# Changing a minibinder against a HIT domain-containing protein

The target is a HIT domain-containing protein from a Chloroflexota bacterium, possibly one domain of it: MERLWAPWRMQYIGGEQRPGCLFCRVIEHPDDPDAELVVWRTEGAIVMLNKFPYNPGHALVAPIKHTSTLEELDDDQGRDLFGALRRTLQVLRTTMKPDGFNAGANIGTAAGAGVPDHVHLHVVPRWNGDTNFMAVIDDVKIVNEALSQTAAKLTRAFAAT

The starting design is a 63-residue minibinder: SEREKQEIEDKIRYAYVWYEFYADAYYYDPDLSEEDRRRLLKLLDKMPKKITEMIEYYIANFL

Structure prediction before any mutation:
């Protein structure tokens, strides 16, 4: 279990970090390598897969606006964000049929936010029996390949009515 | 017991969730490198053995 989480930390420690906000980068630069993880975008929100998923389908739902707090969103921005959250739950439920979800935000560095300057909601699909057992994840490159295919599947599901 | 039966069914289902996650890359990624294809195949060969063991336990104990 602990070995499965170390490879991404070693790559992070030993390699160059990409500067700037993850969400703003993929919003502004469709040629960014991380942009392939974006599965849906509205006027006020973006949905993308987490590069380091807890479970398949682990998604991030963020406002287009670069802000560190939820309470600074105006009513239209808040409605757009929550609408994207609702659509994400709907798509994941039909596409992956989880038994449940964890949905919420870690706000600020003290709460463990990975991108503290740009607030975002996590949506984690959950299956009964998914605690105390981790599927075999030996290689970050293999996870990235699987994420690309998951993104393609979910992009199609988001587009469907 | 019904509880024990449900727990093994849940574990089998969750194992298939991860199998499908990696299988999608192996079967449908047109840009998969030969090295990554070989790594994925090794993983996909190992996972079914583990799943099969759980199914055999299930059949033997809960039929």
């Amino acid at each position: 279990m602990e070995r499965l989480w170390a490879p991404w930390r070693m790559q992070y420690i030993g390699g160059e970090q990409r500067p700037g906000c993850l969400f703003c980068r993929v919003i502004e630069h469709p040629d960014d390598p991380d942009a392939e993880l974006v599965v849906w975008r509205t006027e006020g929100a973006i949905v993308m897969l987490n590069k380091f998923p807890y479970n398949p389908g682990h998604a991030l739902v963020a406002p287009i606006k670069h802000t560190s707090t939820l309470e600074e969103l105006d009513d239209d921005q808040g409605r757009d964000l929550f609408g994207a959250l609702r659509r994400t739950l709907q798509v994941l439920r039909t596409t992956m049929k989880p038994d449940g979800f964890n949905a919420g935000a870690n706000i600020g560095t003290a709460a463990g936010a990975g991108v503290p300057d740009h607030v975002h909601l996590h949506v984690v699909p959950r299956w009964n029996g998914d605690t105390n057992f981790m599927a075999v994840i030996d290689d970050v490159k293999i996870v990235n390949e699987a994420l690309s295919q998951t993104a393609a599947k979910l992009t199609r599901a988001f587009a469907a009515t | 017991s019904e509880r024990e039966k449900q727990e093994i069914e849940d574990k089998i289902r969750y194992a298939y969730v991860w199998y499908e996650f990696y299988a999608d890359a192996y079967y449908y990624d047109p840009d998969l490198s030969e090295e990554d294809r070989r790594r994925l195949l090794k993983l996909l060969d190992k996972m079914p053995k583990k799943i099969t063991e759980m199914i055999e336990y299930y059949i033997a104990n809960f039929l």

The site combines target loops, including Asn55, Pro56 and the stretch from Trp127 to Asp139, with a helical region from Lys141 to Lys153. The binder meets it with two helices and their connecting loop. All structures and outcomes here are computed, and none has been tested experimentally. Each candidate makes changes to the binder and is compared with the best design so far.

## Candidate 1: alanine 25 to histidine, proline 30 to asparagine

This pair is predicted to weaken binding, and no reliable pose emerges. Ala25, in the first helix, rests against target Glu145 and Ala146, where histidine may be too bulky. Pro30 only grazes target Gln149, but replacing it could loosen the loop.

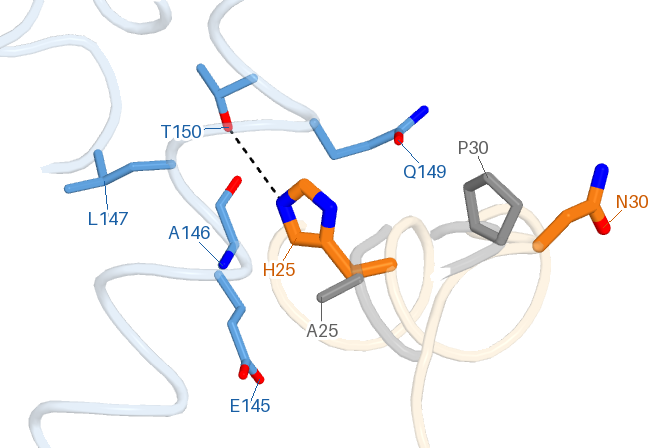
Changes at 25 and 30 near target Glu145, Ala146 and Gln149, with old side chains gray, new ones orange and target residues blue. In every panel, a dashed line is a polar contact in that particular model; the discussion ignores those that don't recur across predictions.

## Candidate 2: aspartate 10 to phenylalanine, valine 17 to isoleucine, leucine 43 to tyrosine, methionine 47 to glutamine

The result is a predicted loss, with the binder's placement uncertain. Asp10 touches target Asn128, and Val17 fits against target Pro56 and Trp127, so larger residues might crowd either spot. Positions 43 and 47, in the second helix, have no steady target contact.

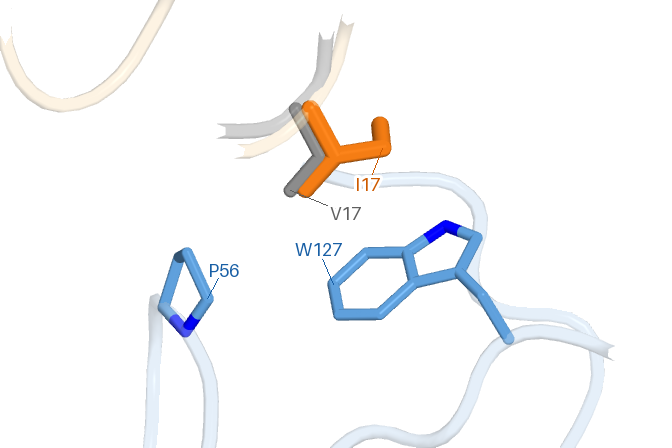
Valine 17 to isoleucine, beside target Pro56 and Trp127.

## Candidate 3: leucine 40 to glutamine

This change is predicted to be harmful and leaves the pose unresolved. Leu40, in the second helix, lies against target Ile142. A polar amide is probably a poor substitute in this hydrophobic pairing.

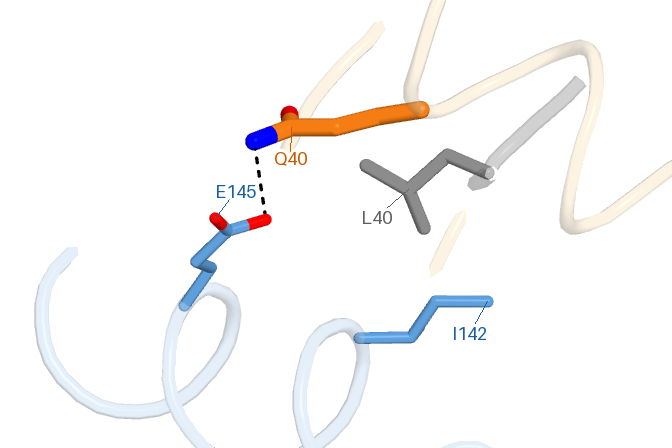
Leucine 40 to glutamine, near target Ile142 and Glu145.

## Candidate 4: tyrosine 14 to lysine, phenylalanine 21 to tyrosine, aspartate 36 to serine, leucine 43 to phenylalanine

The modelled interaction gets weaker, with no dependable pose. Tyr14 hydrogen-bonds to target Asn55 and contacts Trp127, Asp130 and Phe133, a surface that lysine may cover poorly. Phe21 meets target Pro56, Ala146 and Leu147, nonpolar surroundings for an added hydroxyl. No single change can be blamed.

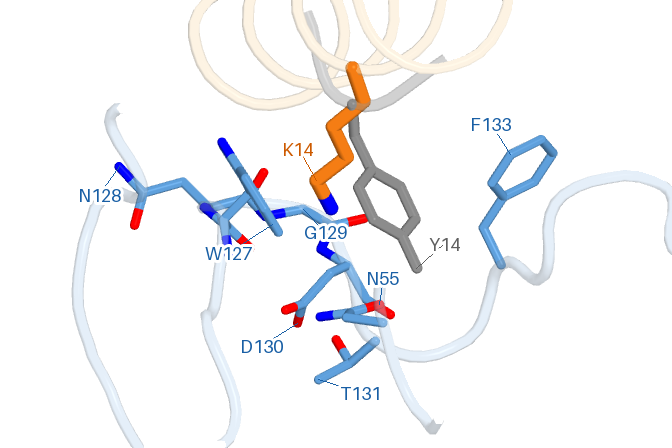
Tyrosine 14 to lysine, overlaid on the earlier pose near target Asn55, Trp127 and Phe133.

## Candidate 5: arginine 13 to isoleucine, tyrosine 22 to serine, aspartate 29 to serine, arginine 39 to lysine

These changes are predicted to diminish binding, and the complex is poorly defined. Serine lacks the ring that Tyr22 lays over target Ile142, Val143 and Ala146. Isoleucine cannot keep Arg13's salt bridge to target Asp99, and lysine may not reproduce Arg39's to target Asp139.

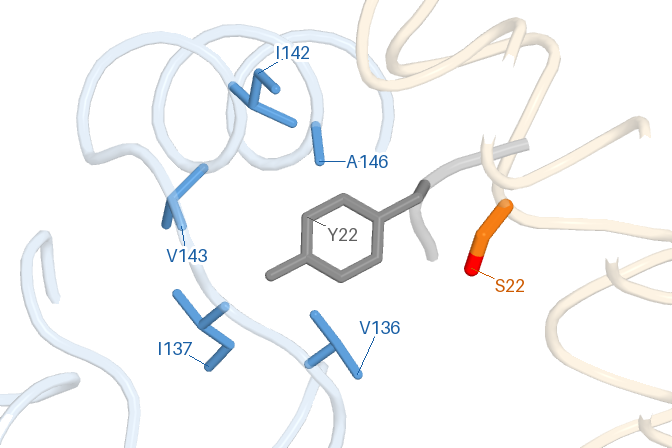
Tyrosine 22 to serine, overlaid on the earlier pose near target Ile142, Val143 and Ala146.

## Candidate 6: tyrosine 28 to asparagine, leucine 43 to isoleucine

A predicted loss follows, without a trustworthy pose. Tyr28 only brushes target Gln149 and Leu43 has no steady partner, so the contacts offer little explanation.

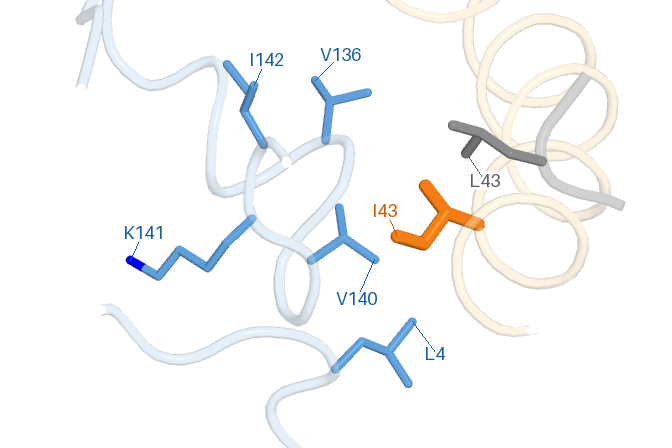
Leucine 43 to isoleucine, near target Val136, Val140 and Ile142.

## Candidate 7: tyrosine 28 to asparagine

On its own, this change is predicted to weaken binding, again leaving placement uncertain. It could therefore account for the previous result, although the faint contact with target Gln149 does not show why. The starting design remains the best design so far.

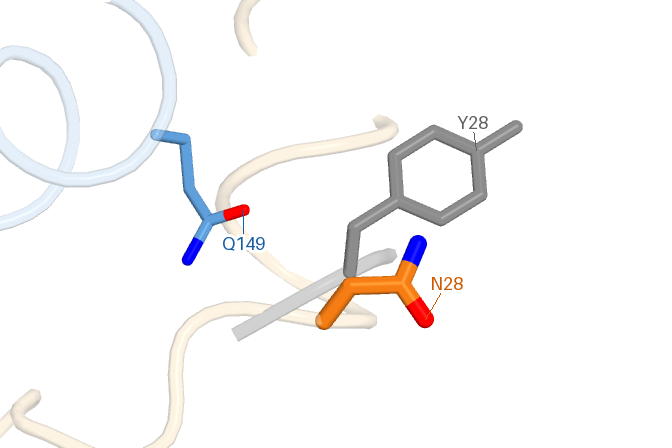
Tyrosine 28 to asparagine, overlaid on the earlier pose beside target Gln149.

## Candidate 8: tyrosine 14 to phenylalanine, tyrosine 28 to asparagine, aspartate 29 to asparagine, aspartate 36 to serine

This combination is predicted to strengthen binding, and all four changes are kept. Asp29 in the loop and Asp36 in the second helix both placed negative charge near target Glu145. Now Asn29 hydrogen-bonds to that glutamate's side chain and backbone, and Ser36 also bonds to it. Trading repulsion for hydrogen bonds plausibly helps, although no change is isolated.

Phe14 gives up the hydrogen bond to target Asn55 but stays in contact with it and adds Gly129. Asn28 still only skims target Gln149, and Arg13 loses its salt bridge.

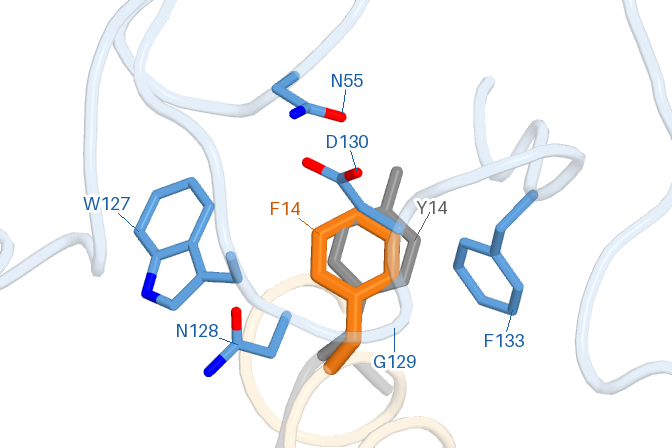
Tyrosine 14 to phenylalanine, among target Asn55, Trp127, Gly129 and Phe133.

## Candidate 9: alanine 15 to threonine, aspartate 24 to histidine

The modelled interaction gets much weaker, and no reliable pose remains. Histidine removes the negative charge that pairs Asp24 with target Lys153. Threonine, branched and less suited to helices than alanine, may also fit poorly beside target Phe133.

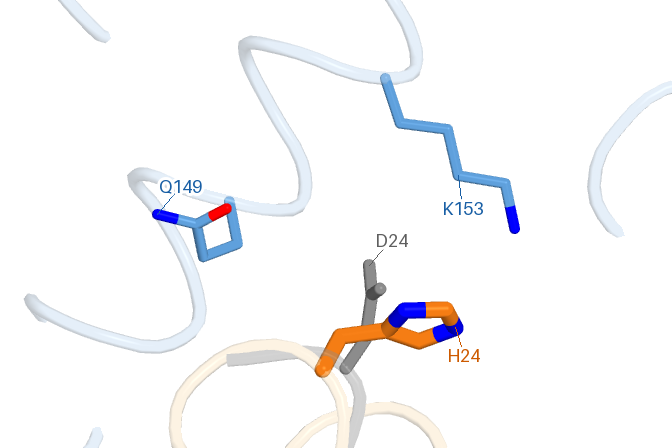
Aspartate 24 to histidine, near target Gln149 and Lys153.

## Candidate 10: lysine 50 to glutamine

This change is predicted to be helpful and is carried forward. Neither residue at this second-helix position contacts the target steadily, and Asn29 loses its bond to the side chain of target Glu145. The contacts do not explain the gain.

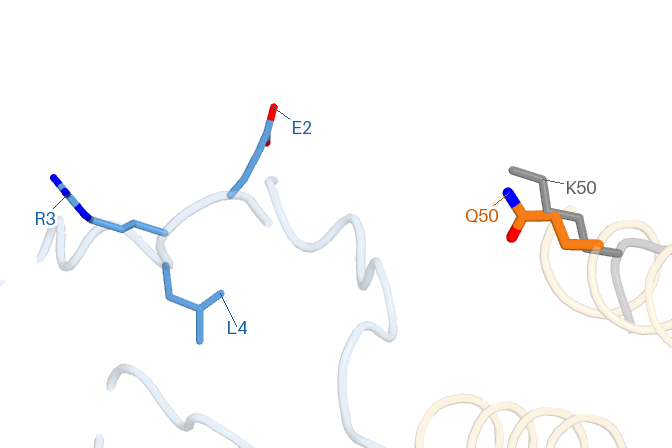
Lysine 50 to glutamine, with target Glu2, Arg3 and Leu4.

## Candidate 11: phenylalanine 14 to tyrosine, alanine 15 to phenylalanine, valine 17 to serine, aspartate 24 to glutamate

The outcome is a large predicted loss, with the pose unresolved. Serine offers less nonpolar surface than Val17 to target Pro56 and Trp127, while a ring at 15 may crowd target Phe133. Glutamate keeps the charge facing target Lys153 but alters its reach. Their separate effects are unknown.

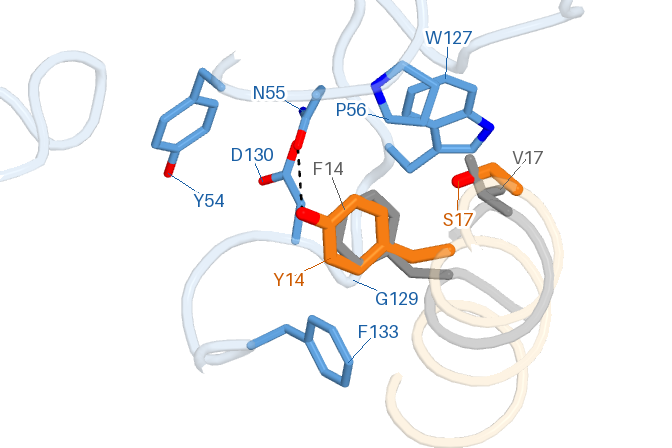
Phenylalanine 14 to tyrosine and valine 17 to serine, near target Asn55, Pro56 and Trp127.

## Candidate 12: arginine 13 to histidine, proline 48 to serine

This pair is predicted to boost binding greatly, giving a new best design so far. Arg13 had no steady partner left, His13 just reaches target Trp127, and position 48 makes no lasting contact. The new interactions lie elsewhere: Lys11 bonds to the backbone of target Thr131, Asn28 settles against Gln149, and Asn29 regains its bond to Glu145. Removing a helix-disrupting proline may steady the second helix, but neither change is tested alone.

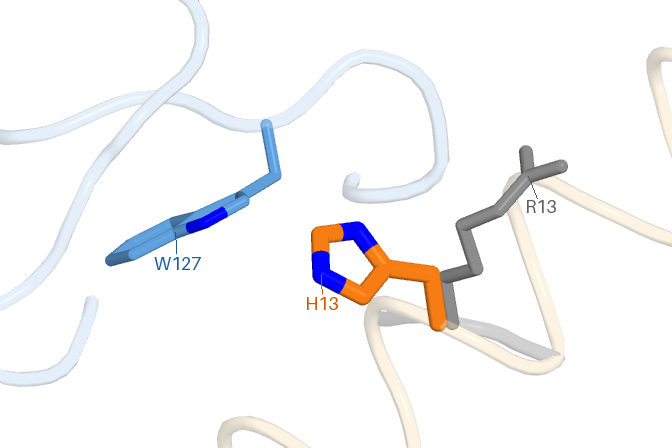
Arginine 13 to histidine, beside target Trp127.

## Candidate 13: lysine 11 to asparagine, alanine 25 to glutamate

Binding is predicted to weaken sharply. Asn11 bonds to target Asn132 instead of the Thr131 backbone. Glu25 reaches beyond target Ala146 to touch Glu145 and bond to Ser148 and the Gln149 backbone. However, binder Tyr22 and Asn29 lose their bonds to the backbones of target Val136 and Glu145, and binder Trp18 leaves target Ala135. The added contacts may come at the expense of the overall fit.

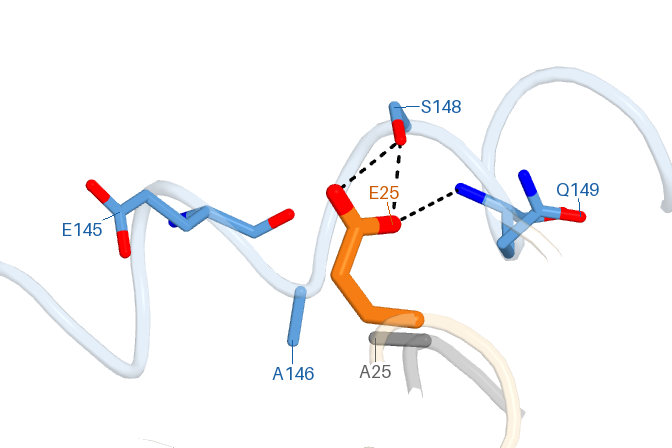
Alanine 25 to glutamate, among target Glu145, Ala146, Ser148 and Gln149.

## Candidate 14: tyrosine 22 to tryptophan

The larger ring is predicted to be harmful. It keeps target Ile142, Val143 and Ala146 and adds Ile137, but loses tyrosine's hydrogen bond to the Val136 backbone. Binder Trp18 parts from target Ala135 and Ile137, and Lys11 loses its backbone bond, suggesting that the bulk displaces neighbours.

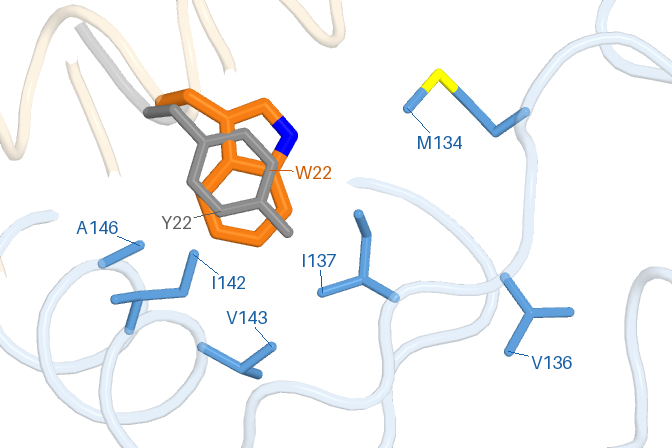
Tyrosine 22 to tryptophan, near target Val136, Ile137 and Ile142.

## Candidate 15: phenylalanine 14 to tyrosine

Restoring the hydroxyl is predicted to diminish binding. The hydrogen bond to target Asn55 returns, but contact with Trp127 disappears. Binder Lys11, Ala15 and Trp18 also lose contacts with target Thr131, Phe133 and Ala135, respectively. In this design, close packing appears to be worth more than the extra bond.

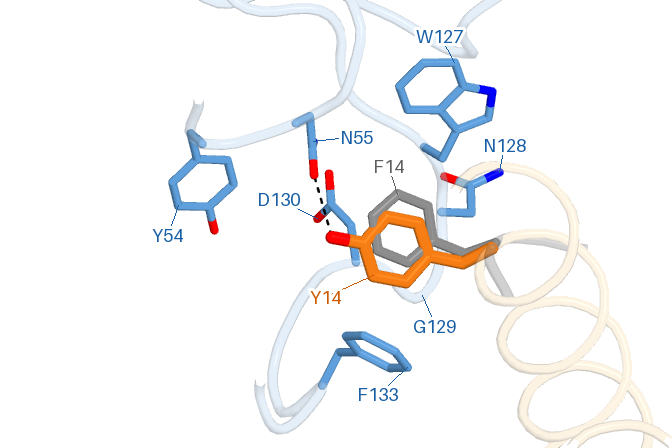
Phenylalanine 14 to tyrosine, near target Asn55, Trp127 and Phe133.

## Candidate 16: aspartate 10 to asparagine, phenylalanine 14 to isoleucine, phenylalanine 21 to valine, serine 36 to lysine

Together these bring a large predicted loss and no credible pose. Smaller, branched residues replace the rings against target Trp127 and Phe133 at position 14, and against Pro56 and Leu147 at 21, probably leaving gaps. Ser36's bond to target Glu145 is also given up, so the cause may be shared.

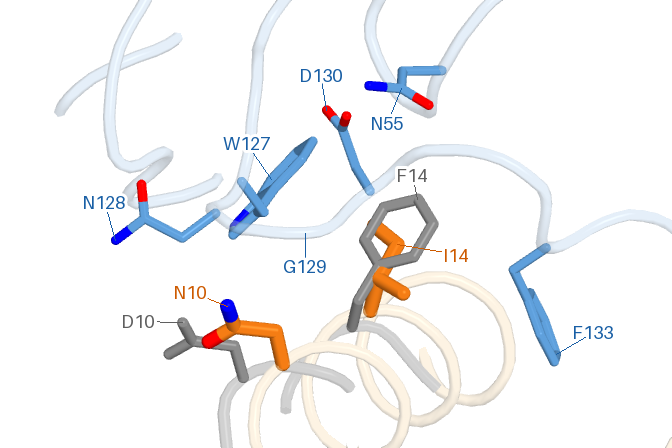
Phenylalanine 14 to isoleucine and aspartate 10 to asparagine, near target Trp127, Asn128 and Phe133.

## Candidate 17: alanine 25 to glutamine

This single change is predicted to weaken binding severely, leaving the pose undetermined. Ala25 sits against target Ala146. Histidine and glutamate here also accompanied losses, which suggests that the space suits a small side chain.

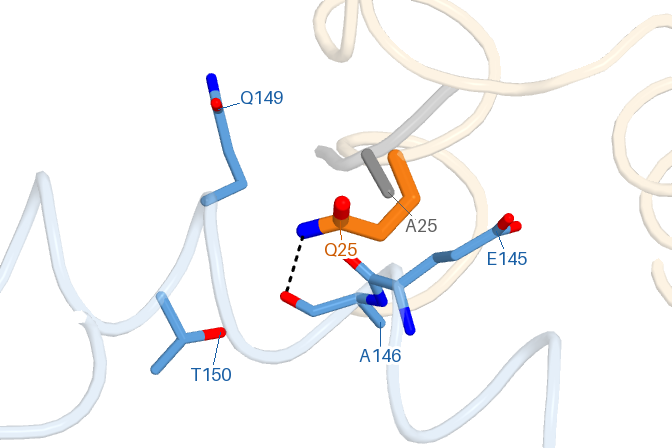
Alanine 25 to glutamine, near target Glu145, Ala146 and Gln149.

## The resulting design and what the target wants

Candidate 12 is the best overall, with a confidently modelled interface and much stronger predicted binding than the start. It carries His13, Phe14, Asn28, Asn29, Ser36, Ser48 and Gln50.

Its sequence is: SEREKQEIEDKIHFAYVWYEFYADAYYNNPDLSEESRRRLLKLLDKMSKQITEMIEYYIANFL

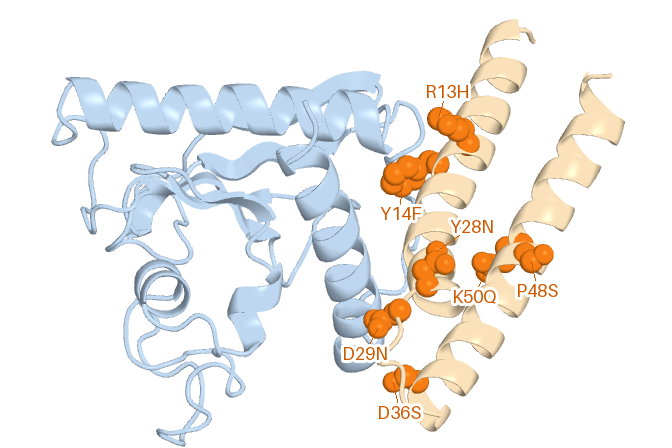
The final complex, with the target pale blue, the binder pale orange and side chains that differ from the start as orange spheres.

The predictions favor a closely fitted nonpolar face on the binder's first helix. Phe14, Val17, Trp18 and Phe21 cover the target surface around Pro56, Trp127, Phe133 and Leu147, although Trp18 is never varied. Tyr22 combines a ring against target Ile142 with a bond to the Val136 backbone, and binder Leu40 adds hydrophobic contact with Ile142.

Around this core, the favored design places neutral hydrogen-bonding residues at 29 and 36 beside target Glu145. Binder Asp24 and Arg39 pair with target Lys153 and Asp139, and binder Lys11 reaches the Thr131 backbone. Support for these polar positions comes only from combined changes.

The predictions argue against acidic residues facing target Glu145, long side chains at binder position 25, tryptophan at 22, glutamine at 40 and, in the improved design, a hydroxyl on the ring at 14. They favor preserving the existing fit over adding a contact that disturbs it.